# Side-chain changes in a minibinder against a clostridial DUF116 protein

The target was a DUF116 domain-containing protein from Clostridia. Its binding site centred on a helix with an exposed row of hydrophobic side chains, bordered by loops, a second helix and several lysines and arginines. The binder was a 67-residue minibinder. All structures and outcomes here were computed predictions, and binding was never measured.

Target sequence: MSKFVGISKDEIRKIFIKINNAYIYSKKYNLNSEDLIILIPHCIQNHNCKLKVTNDIDNCKKCGMCKINELLKLKGKYNVKVFVATGGTLARKIIIDNKPRAVIAVACERDLTSGVKDVKGISVLGVFNSRPYGPCLDTNINIKEIEKAIDFFTKK

Starting binder sequence: NELEALEAEIYALLEQLPEEDEDQVELAKTLVYSIMNDGGDEEAKEEILRQIIELIRYVLADRRRQQ

Folding the sequences together gives this model.
Amino acid sequence: MSKFVGISKDEIRKIFIKINNAYIYSKKYNLNSEDLIILIPHCIQNHNCKLKVTNDIDNCKKCGMCKINELLKLKGKYNVKVFVATGGTLARKIIIDNKPRAVIAVACERDLTSGVKDVKGISVLGVFNSRPYGPCLDTNINIKEIEKAIDFFTKK
Amino acid sequence: NELEALEAEIYALLEQLPEEDEDQVELAKTLVYSIMNDGGDEEAKEEILRQIIELIRYVLADRRRQQ
Repeated sequence: MSKFVGISKDEIRKIFIKINNAYIYSKKYNLNSEDLIILIPHCIQNHNCKLKVTNDIDNCKKCGMCKINELLKLKGKYNVKVFVATGGTLARKIIIDNKPRAVIAVACERDLTSGVKDVKGISVLGVFNSRPYGPCLDTNINIKEIEKAIDFFTKK
Repeated sequence: NELEALEAEIYALLEQLPEEDEDQVELAKTLVYSIMNDGGDEEAKEEILRQIIELIRYVLADRRRQQ
């Protein structure tokens, strides 16, 4: 039995995203907050919650059972748009409707970043959660990394 | 020019990947397209394209070991 397991599709995807992010971080943007959106996978929402945060993240009642409450704090602090998407098709529609210059996409769903990368003139930065590649249920995300990315895109 | 040579090498390498890696091939093509159409620094683009080449070559070598 070989003790060397081949590289998984998820590991390849992760490395491409890291390469993409390194390229983005090599640039300067000086964006206004309205030019930036944050895309969050649906799995961040508590699985027992029935609120339709995919329609409007402000439908969240801020109960604190999932990280959507923390994302709402970032939305208010930085005046950035935050959307919950179930996949690449919805993510692309959000991009078309909002016409951002940059997107911070949380990589719990492989389709989020791949679904928006071919949209011209838009930089997509992938943020990995703190427990990547497990079942996408009540997933924890790195709010600090998201805030760092917001600061990067909007700094002078 | 160097960017076009690196791009051509990437596409040639991607053609050698098996069908099971089609999602990764599409991801790589999307990334390369974005880099080539970006107005960013040429040297930064070249470095990133070389990293993409290294990844694809690693994947190709890995897939050949599994056959």

In the starting model, binder helices 2 and 3 lay against target Ile12, Ile15, Phe16, Ile19 and Tyr23, and the end of helix 3 reached the target loop at Gly6 and Ile7. Each trial altered the baseline, meaning the best design so far, and was judged against it.

## The hydrophobic face and its borders

Trial 1 introduced p.Leu55Met/p.Arg63Ile into helix 3, where Leu55 rested on target Ile15 and Phe16, and Arg63 hydrogen-bonded to the backbone of target Ile7. The variant was predicted to bind far worse and could not be placed reliably on the target. Isoleucine cannot form a side-chain hydrogen bond and methionine is more flexible than leucine, so either change may have contributed.

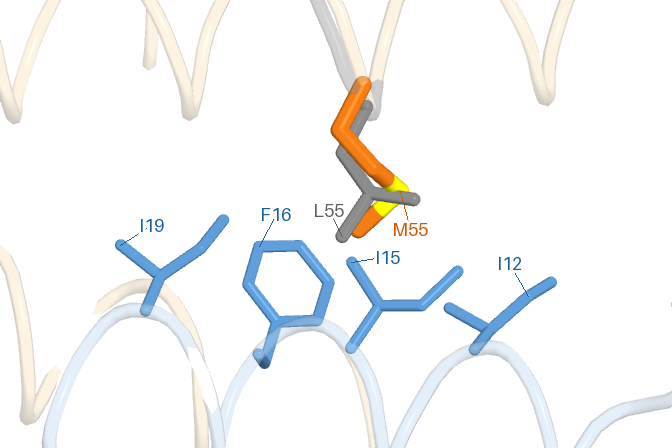
Close-up of p.Leu55Met, with the old side chain in gray, the new one in orange, and target Ile12, Ile15, Phe16 and Ile19 in blue. In every panel, a dashed line is a polar contact in that particular model; only those that persist from model to model count as bonds in the text.

In trial 2, p.Leu27Ala shortened a helix 2 leucine that lay against target Arg13 and Phe16. Predicted binding was far worse, and no dependable pose emerged. In this setting, a methyl group probably left unfilled the space that leucine had occupied beside the aromatic ring.

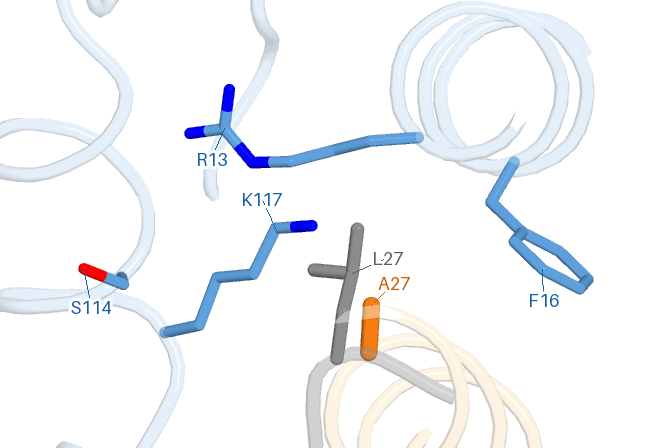
The p.Leu27Ala change beside target Arg13, Phe16, Ser114 and Lys117.

Trial 3 tested p.Leu31Tyr/p.Gly40Arg. Leu31 in helix 2 contacted target Asn20, while the loop residue Gly40 only grazed target Tyr23. This pair was also predicted to bind far worse, leaving the binder's position uncertain. Tyrosine may have crowded the interface, or the loop may have needed glycine's backbone freedom, but the trial could not separate the two.

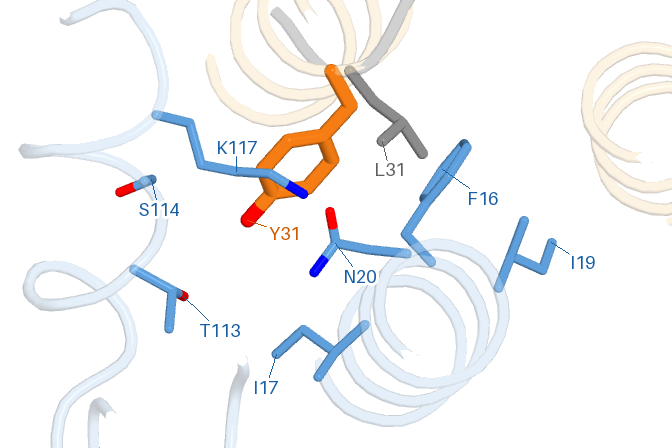
The p.Leu31Tyr change laid onto the baseline pose, near target Phe16, Ile19, Asn20 and Lys117.

Trial 4 reversed a charge in helix 3 with p.Lys45Asp, replacing a lysine that leaned on target Tyr23. The design was predicted to bind worse, and the starting sequence remained the baseline. No trustworthy pose was available to explain this, although aspartate is short and a poor helix former, either of which could have mattered.

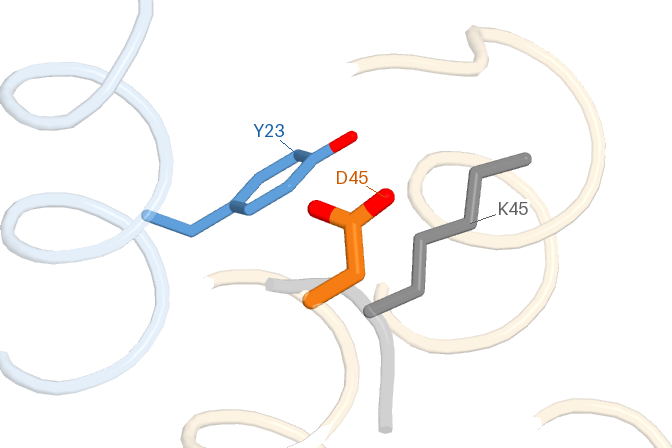
The p.Lys45Asp change next to target Tyr23.

## The basic patch and the Tyr23 edge

Trial 5 made the change p.Gln24Glu in helix 2, where glutamine touched target Lys9 and Ile12. The variant was predicted to bind better and became the baseline. Glu24 kept both contacts, reached target Arg13, and formed salt bridges with both Lys9 and Arg13. Elsewhere, binder Ile48 gained contact with target Ala22, and binder Ile52 with target Ile19. Glutamate has almost the shape of glutamine, so it probably added a complementary charge without disturbing the fit.

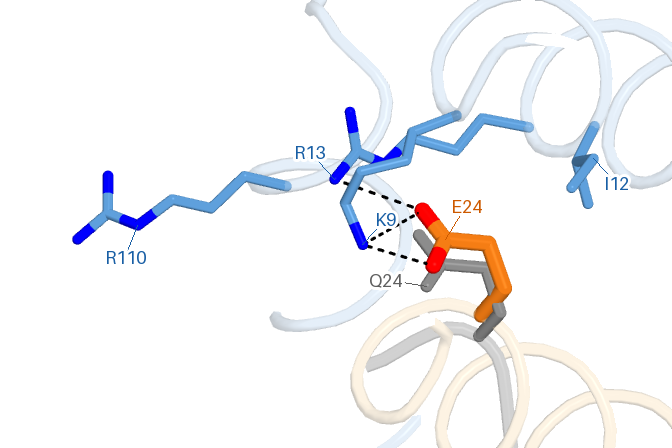
The p.Gln24Glu change among target Lys9, Ile12, Arg13 and Arg110.

In trial 6, p.Glu24Trp exchanged that glutamate, with its two salt bridges, for a large aromatic residue. The prediction was for worse binding. Tryptophan still touched target Lys9, Ile12 and Arg13, but its packing apparently did not make up for the lost charge pairs.

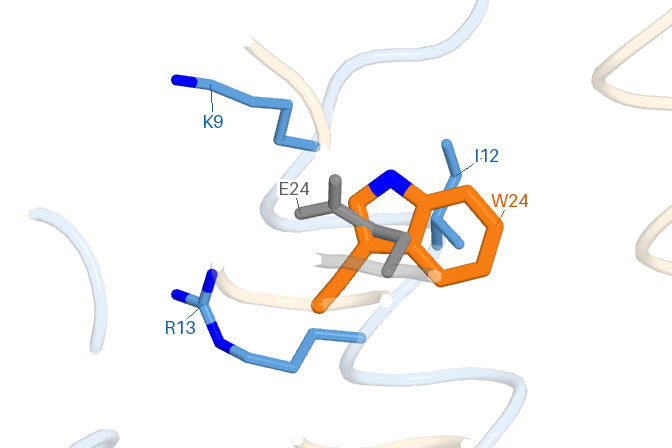
The p.Glu24Trp change with target Lys9, Ile12 and Arg13.

Trial 7 applied p.Lys45Glu to the lysine resting on target Tyr23. Predicted binding was about the same, and the change was not kept. Glu45 scarcely reached the tyrosine, and binder Asp38 also lost its packing against that ring. Lysine therefore seemed dispensable here. Glutamate suits a helix better than aspartate, which might explain the contrast with trial 4, although the baselines also differed.

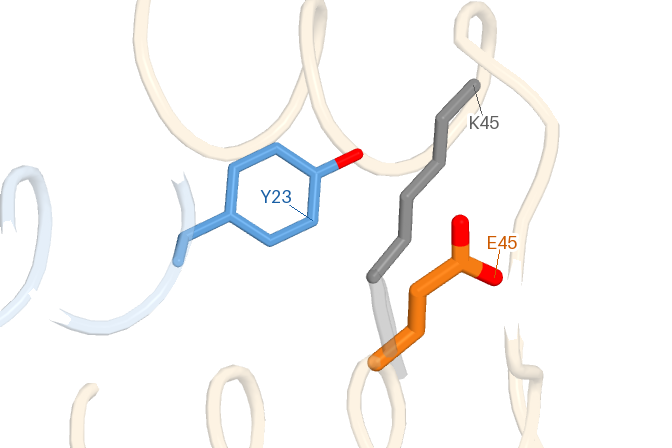
The p.Lys45Glu change next to target Tyr23.

## The Ile7 loop and the end of helix 3

Trial 8 combined p.Glu24Gln/p.Arg63Tyr, altering the residues that paired with target Lys9 and Arg13 and bonded to the target Ile7 backbone. The combination was predicted to bind far worse. Gln24 touched target Lys9 and Ile12 without salt bridges, and Tyr63 found no lasting partner. Binder Ile52 lost target Phe16 and Ile19, and binder Asp62 no longer packed against target Ile7. Undoing the earlier gain probably accounted for part of the decline, and a loosened helix end may have added to it.

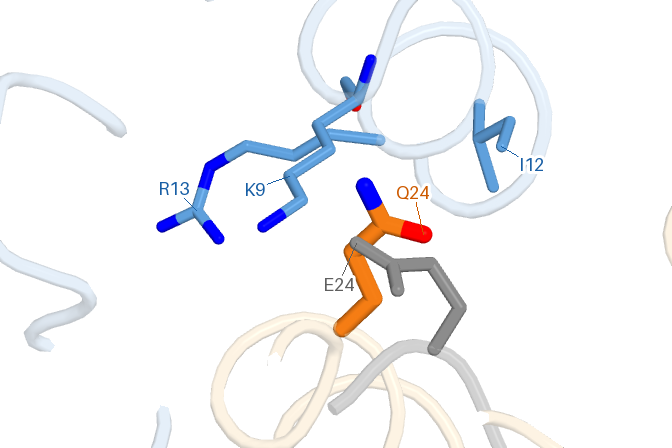
The p.Glu24Gln change with target Lys9, Ile12 and Arg13.

With p.Arg63Trp, trial 9 changed only the arginine bonded to the target Ile7 backbone. Binding was predicted to be far worse. Tryptophan lay against target Gly6 and Ile7 and hydrogen-bonded to the backbone of target Val5, and the pose shifted. Binder Leu17, Pro18 and Glu24 picked up target Ile15, Ile7 and Phe16, respectively, but binder Glu20 and Glu24 both lost their hold on target Lys9. Arg63 thus appeared to help align the whole binder, a role that new contacts did not replace.

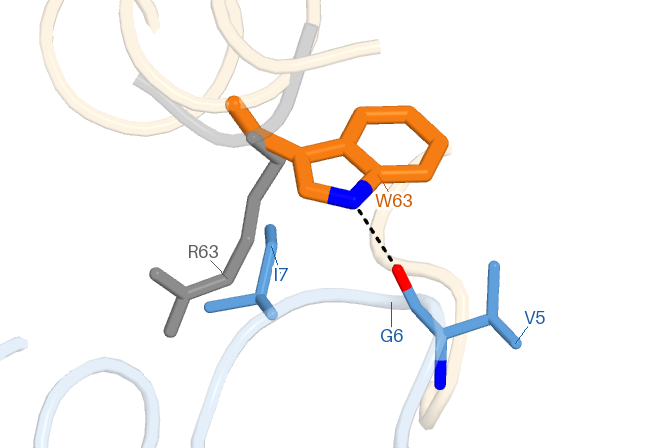
The p.Arg63Trp change near target Val5, Gly6 and Ile7, with the old binder laid onto the new pose.

Trial 10 introduced p.Leu27Ala/p.Arg63Glu, replacing the leucine on target Arg13 and Phe16 along with the same arginine. This design was predicted to bind far worse. It adopted a different pose, with Ala27 touching target Phe16 and Glu63 against target Gly6 and Ile7. Unlike arginine, a glutamate side chain cannot donate a hydrogen bond to a backbone carbonyl, but the shortening at position 27 could equally have been responsible.

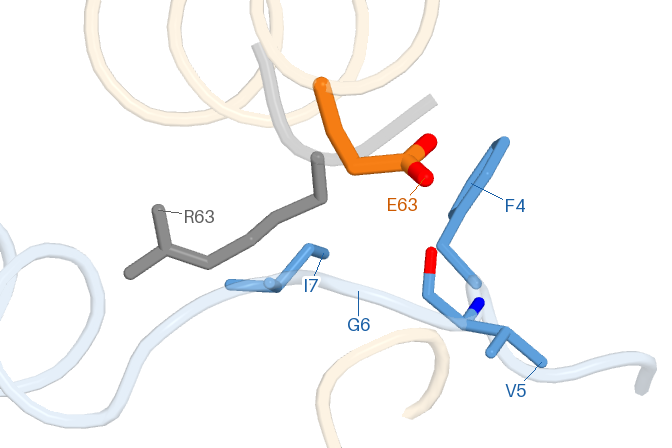
The p.Arg63Glu change near target Phe4, Val5, Gly6 and Ile7, with the old binder laid onto the new pose.

## The packing around Phe16

In trial 11, p.Glu24Val put a small hydrophobic residue in place of the glutamate that bridged target Lys9 and Arg13. The variant was predicted to bind about as well as the baseline, which retained Glu24. Valine made no salt bridges and instead contacted target Ile12 and Phe16. Position 24 apparently lay between charged and nonpolar surfaces, where compact hydrophobic packing could stand in for charge pairing in a way that bulky tryptophan had not.

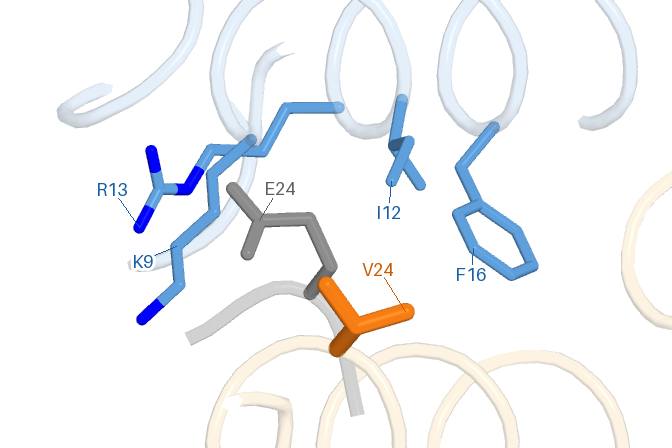
The p.Glu24Val change among target Lys9, Ile12, Arg13 and Phe16.

Trial 12 used p.Leu55Val to shorten the leucine on target Ile15 and Phe16. Predicted binding hardly moved, and Leu55 stayed. Valine preserved both contacts, although binder Gln51 lost target Ile19 and binder Ile52 lost target Phe16. The position seemed to tolerate a smaller aliphatic side chain.

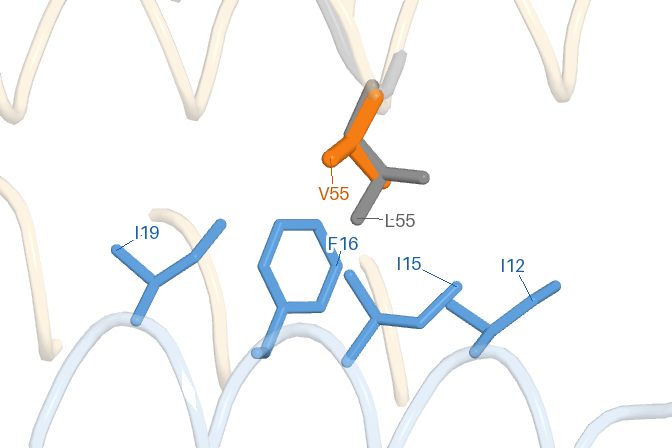
The p.Leu55Val change facing target Ile12, Ile15, Phe16 and Ile19.

Trial 13 tested p.Leu27Ala/p.Ala44Val. Leu27 contacted target Arg13 and Phe16, whereas Ala44 in helix 3 only brushed target Tyr23 and Ser26. The pair was predicted to bind far worse, with no well-defined pose. A valine at the periphery was presumably too distant to offset the volume removed near Phe16, and its own effect remained unknown.

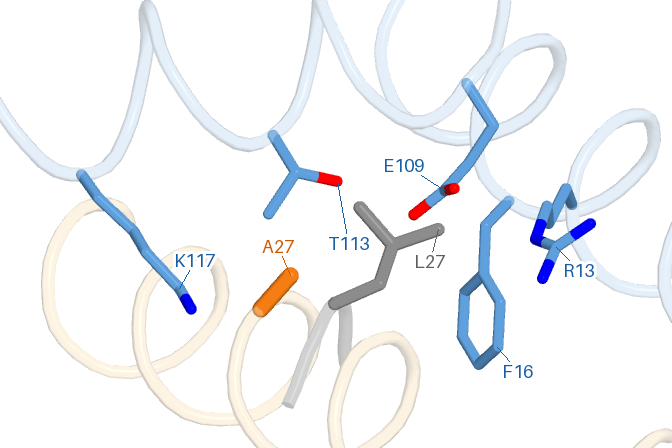
The p.Leu27Ala change laid onto the baseline pose, with target Arg13, Phe16, Glu109, Thr113 and Lys117.

Trial 14 tested p.Leu27Ala/p.Ile52Leu. Leu27 again started on target Arg13 and Phe16, while Ile52 in helix 3 touched target Phe16 and Ile19. The design was predicted to bind far better, and both changes entered the baseline. Ala27 contacted target Phe16 and Lys117, and Leu52 sat against Phe16. Binder Thr30 gained a hydrogen bond to the target Lys117 backbone, and binder Leu55 reached target Ile19. Binder Ala28 left target Phe16, and Glu24 kept its salt bridges but stopped packing against target Lys9 and Ile12.

Every earlier design carrying Ala27 had fared far worse, so its effect seemed to depend on its neighbours. Leu52 may have reseated Phe16 from the helix 3 side while alanine let helix 2 approach Lys117. Because p.Ile52Leu was never tried alone, the gain could be assigned only to the pair.

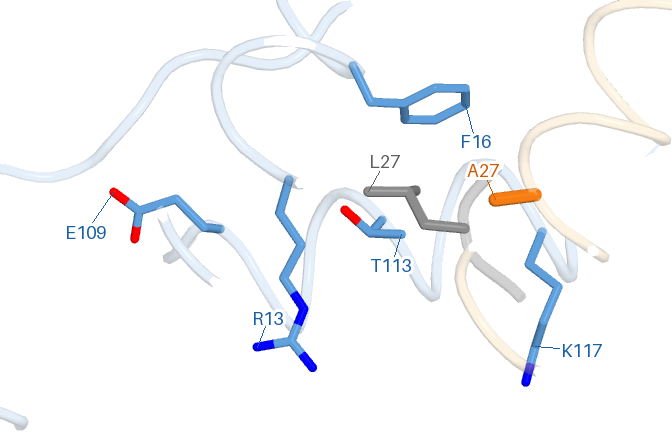
The p.Leu27Ala change with target Arg13, Phe16, Glu109, Thr113 and Lys117.

## The flank around Lys117

Trial 15 placed p.Ser34Asn in helix 2, at a serine in marginal contact with target Tyr23. Binding was predicted to be essentially unchanged, so the baseline stood. Asn34 hydrogen-bonded to the backbone of target Gly121, binder Tyr33 met target Lys120, and binder Lys45 touched target Tyr23. Such peripheral contacts may have offered little over the interactions with water that they replaced.

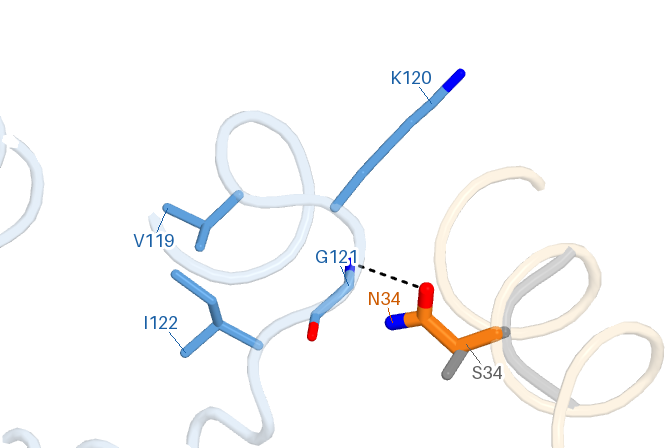
The p.Ser34Asn change beside target Val119, Lys120, Gly121 and Ile122.

Trial 16 introduced p.Asp23Glu/p.Glu46Ala. In this baseline, Asp23 in helix 2 formed a salt bridge with target Lys117, and Glu46 in helix 3 had no consistent target partner. The variant was predicted to bind about equally well and was not adopted. Glu23 lay along target Lys117 and hydrogen-bonded to target Ser114, while Ala46 stayed out of the interface. One polar interaction had probably been traded for another of similar worth.

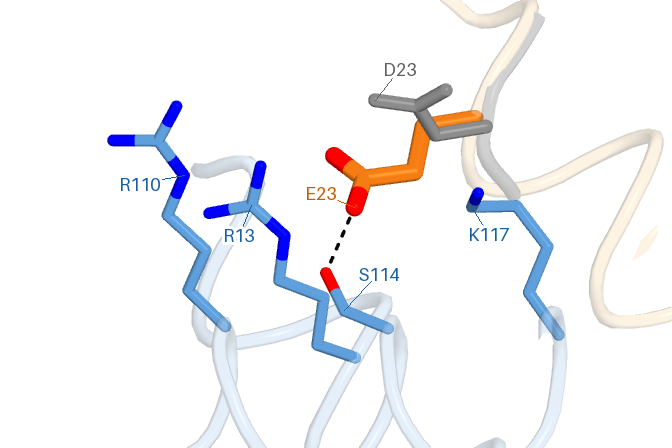
The p.Asp23Glu change among target Arg13, Arg110, Ser114 and Lys117.

## The interface as a whole

The best design came from trial 14 and carried p.Gln24Glu/p.Leu27Ala/p.Ile52Leu. It was predicted to bind far better than the starting design, through a confidently modelled interface.

Final binder sequence: NELEALEAEIYALLEQLPEEDEDEVEAAKTLVYSIMNDGGDEEAKEEILRQLIELIRYVLADRRRQQ

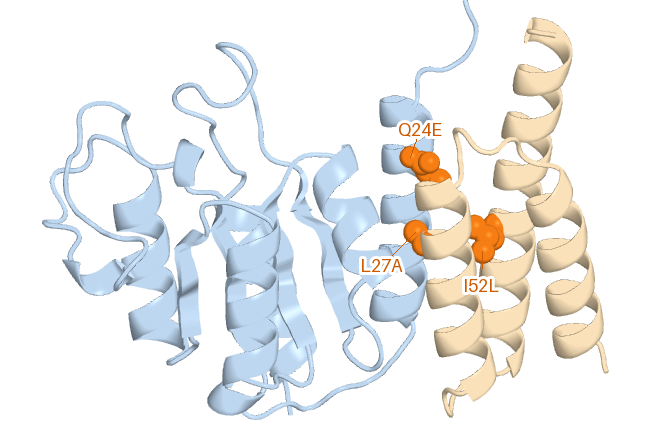
The final complex, with the target in pale blue, the binder in pale orange, and the side chains of p.Gln24Glu/p.Leu27Ala/p.Ile52Leu as orange spheres.

The predictions favored an aliphatic cradle for target Phe16, built from binder Ala27, Leu31, Leu52 and Leu55, with valine tolerated at position 55 on an earlier baseline. Binder Ile35 and Ile48 extended the nonpolar surface to target Tyr23, while Tyr58 and Val59 covered target Ile7 and Ile12. Acidic residues suited the basic rim: binder Glu24 paired with target Lys9 and Arg13, Asp23 with target Lys117, and Asp38 with target Lys27. Binder Asp62 held the target Ile7 backbone. Of these positions, 35, 38, 48, 58, 59 and 62 were never varied, so their roles rested on modelled contacts alone.

At binder position 24, the predictions favored glutamate or compact valine over glutamine or tryptophan. They also favored keeping Arg63, since every design that replaced it fared far worse, even though it was not among the final contacts. They argued against aspartate at position 45 and the Tyr31 and Arg40 pair, and gave no clear reward for extra peripheral hydrogen bonds. Above all, they favored choosing the residues around target Phe16 together: alanine at binder position 27 did well only alongside leucine at position 52.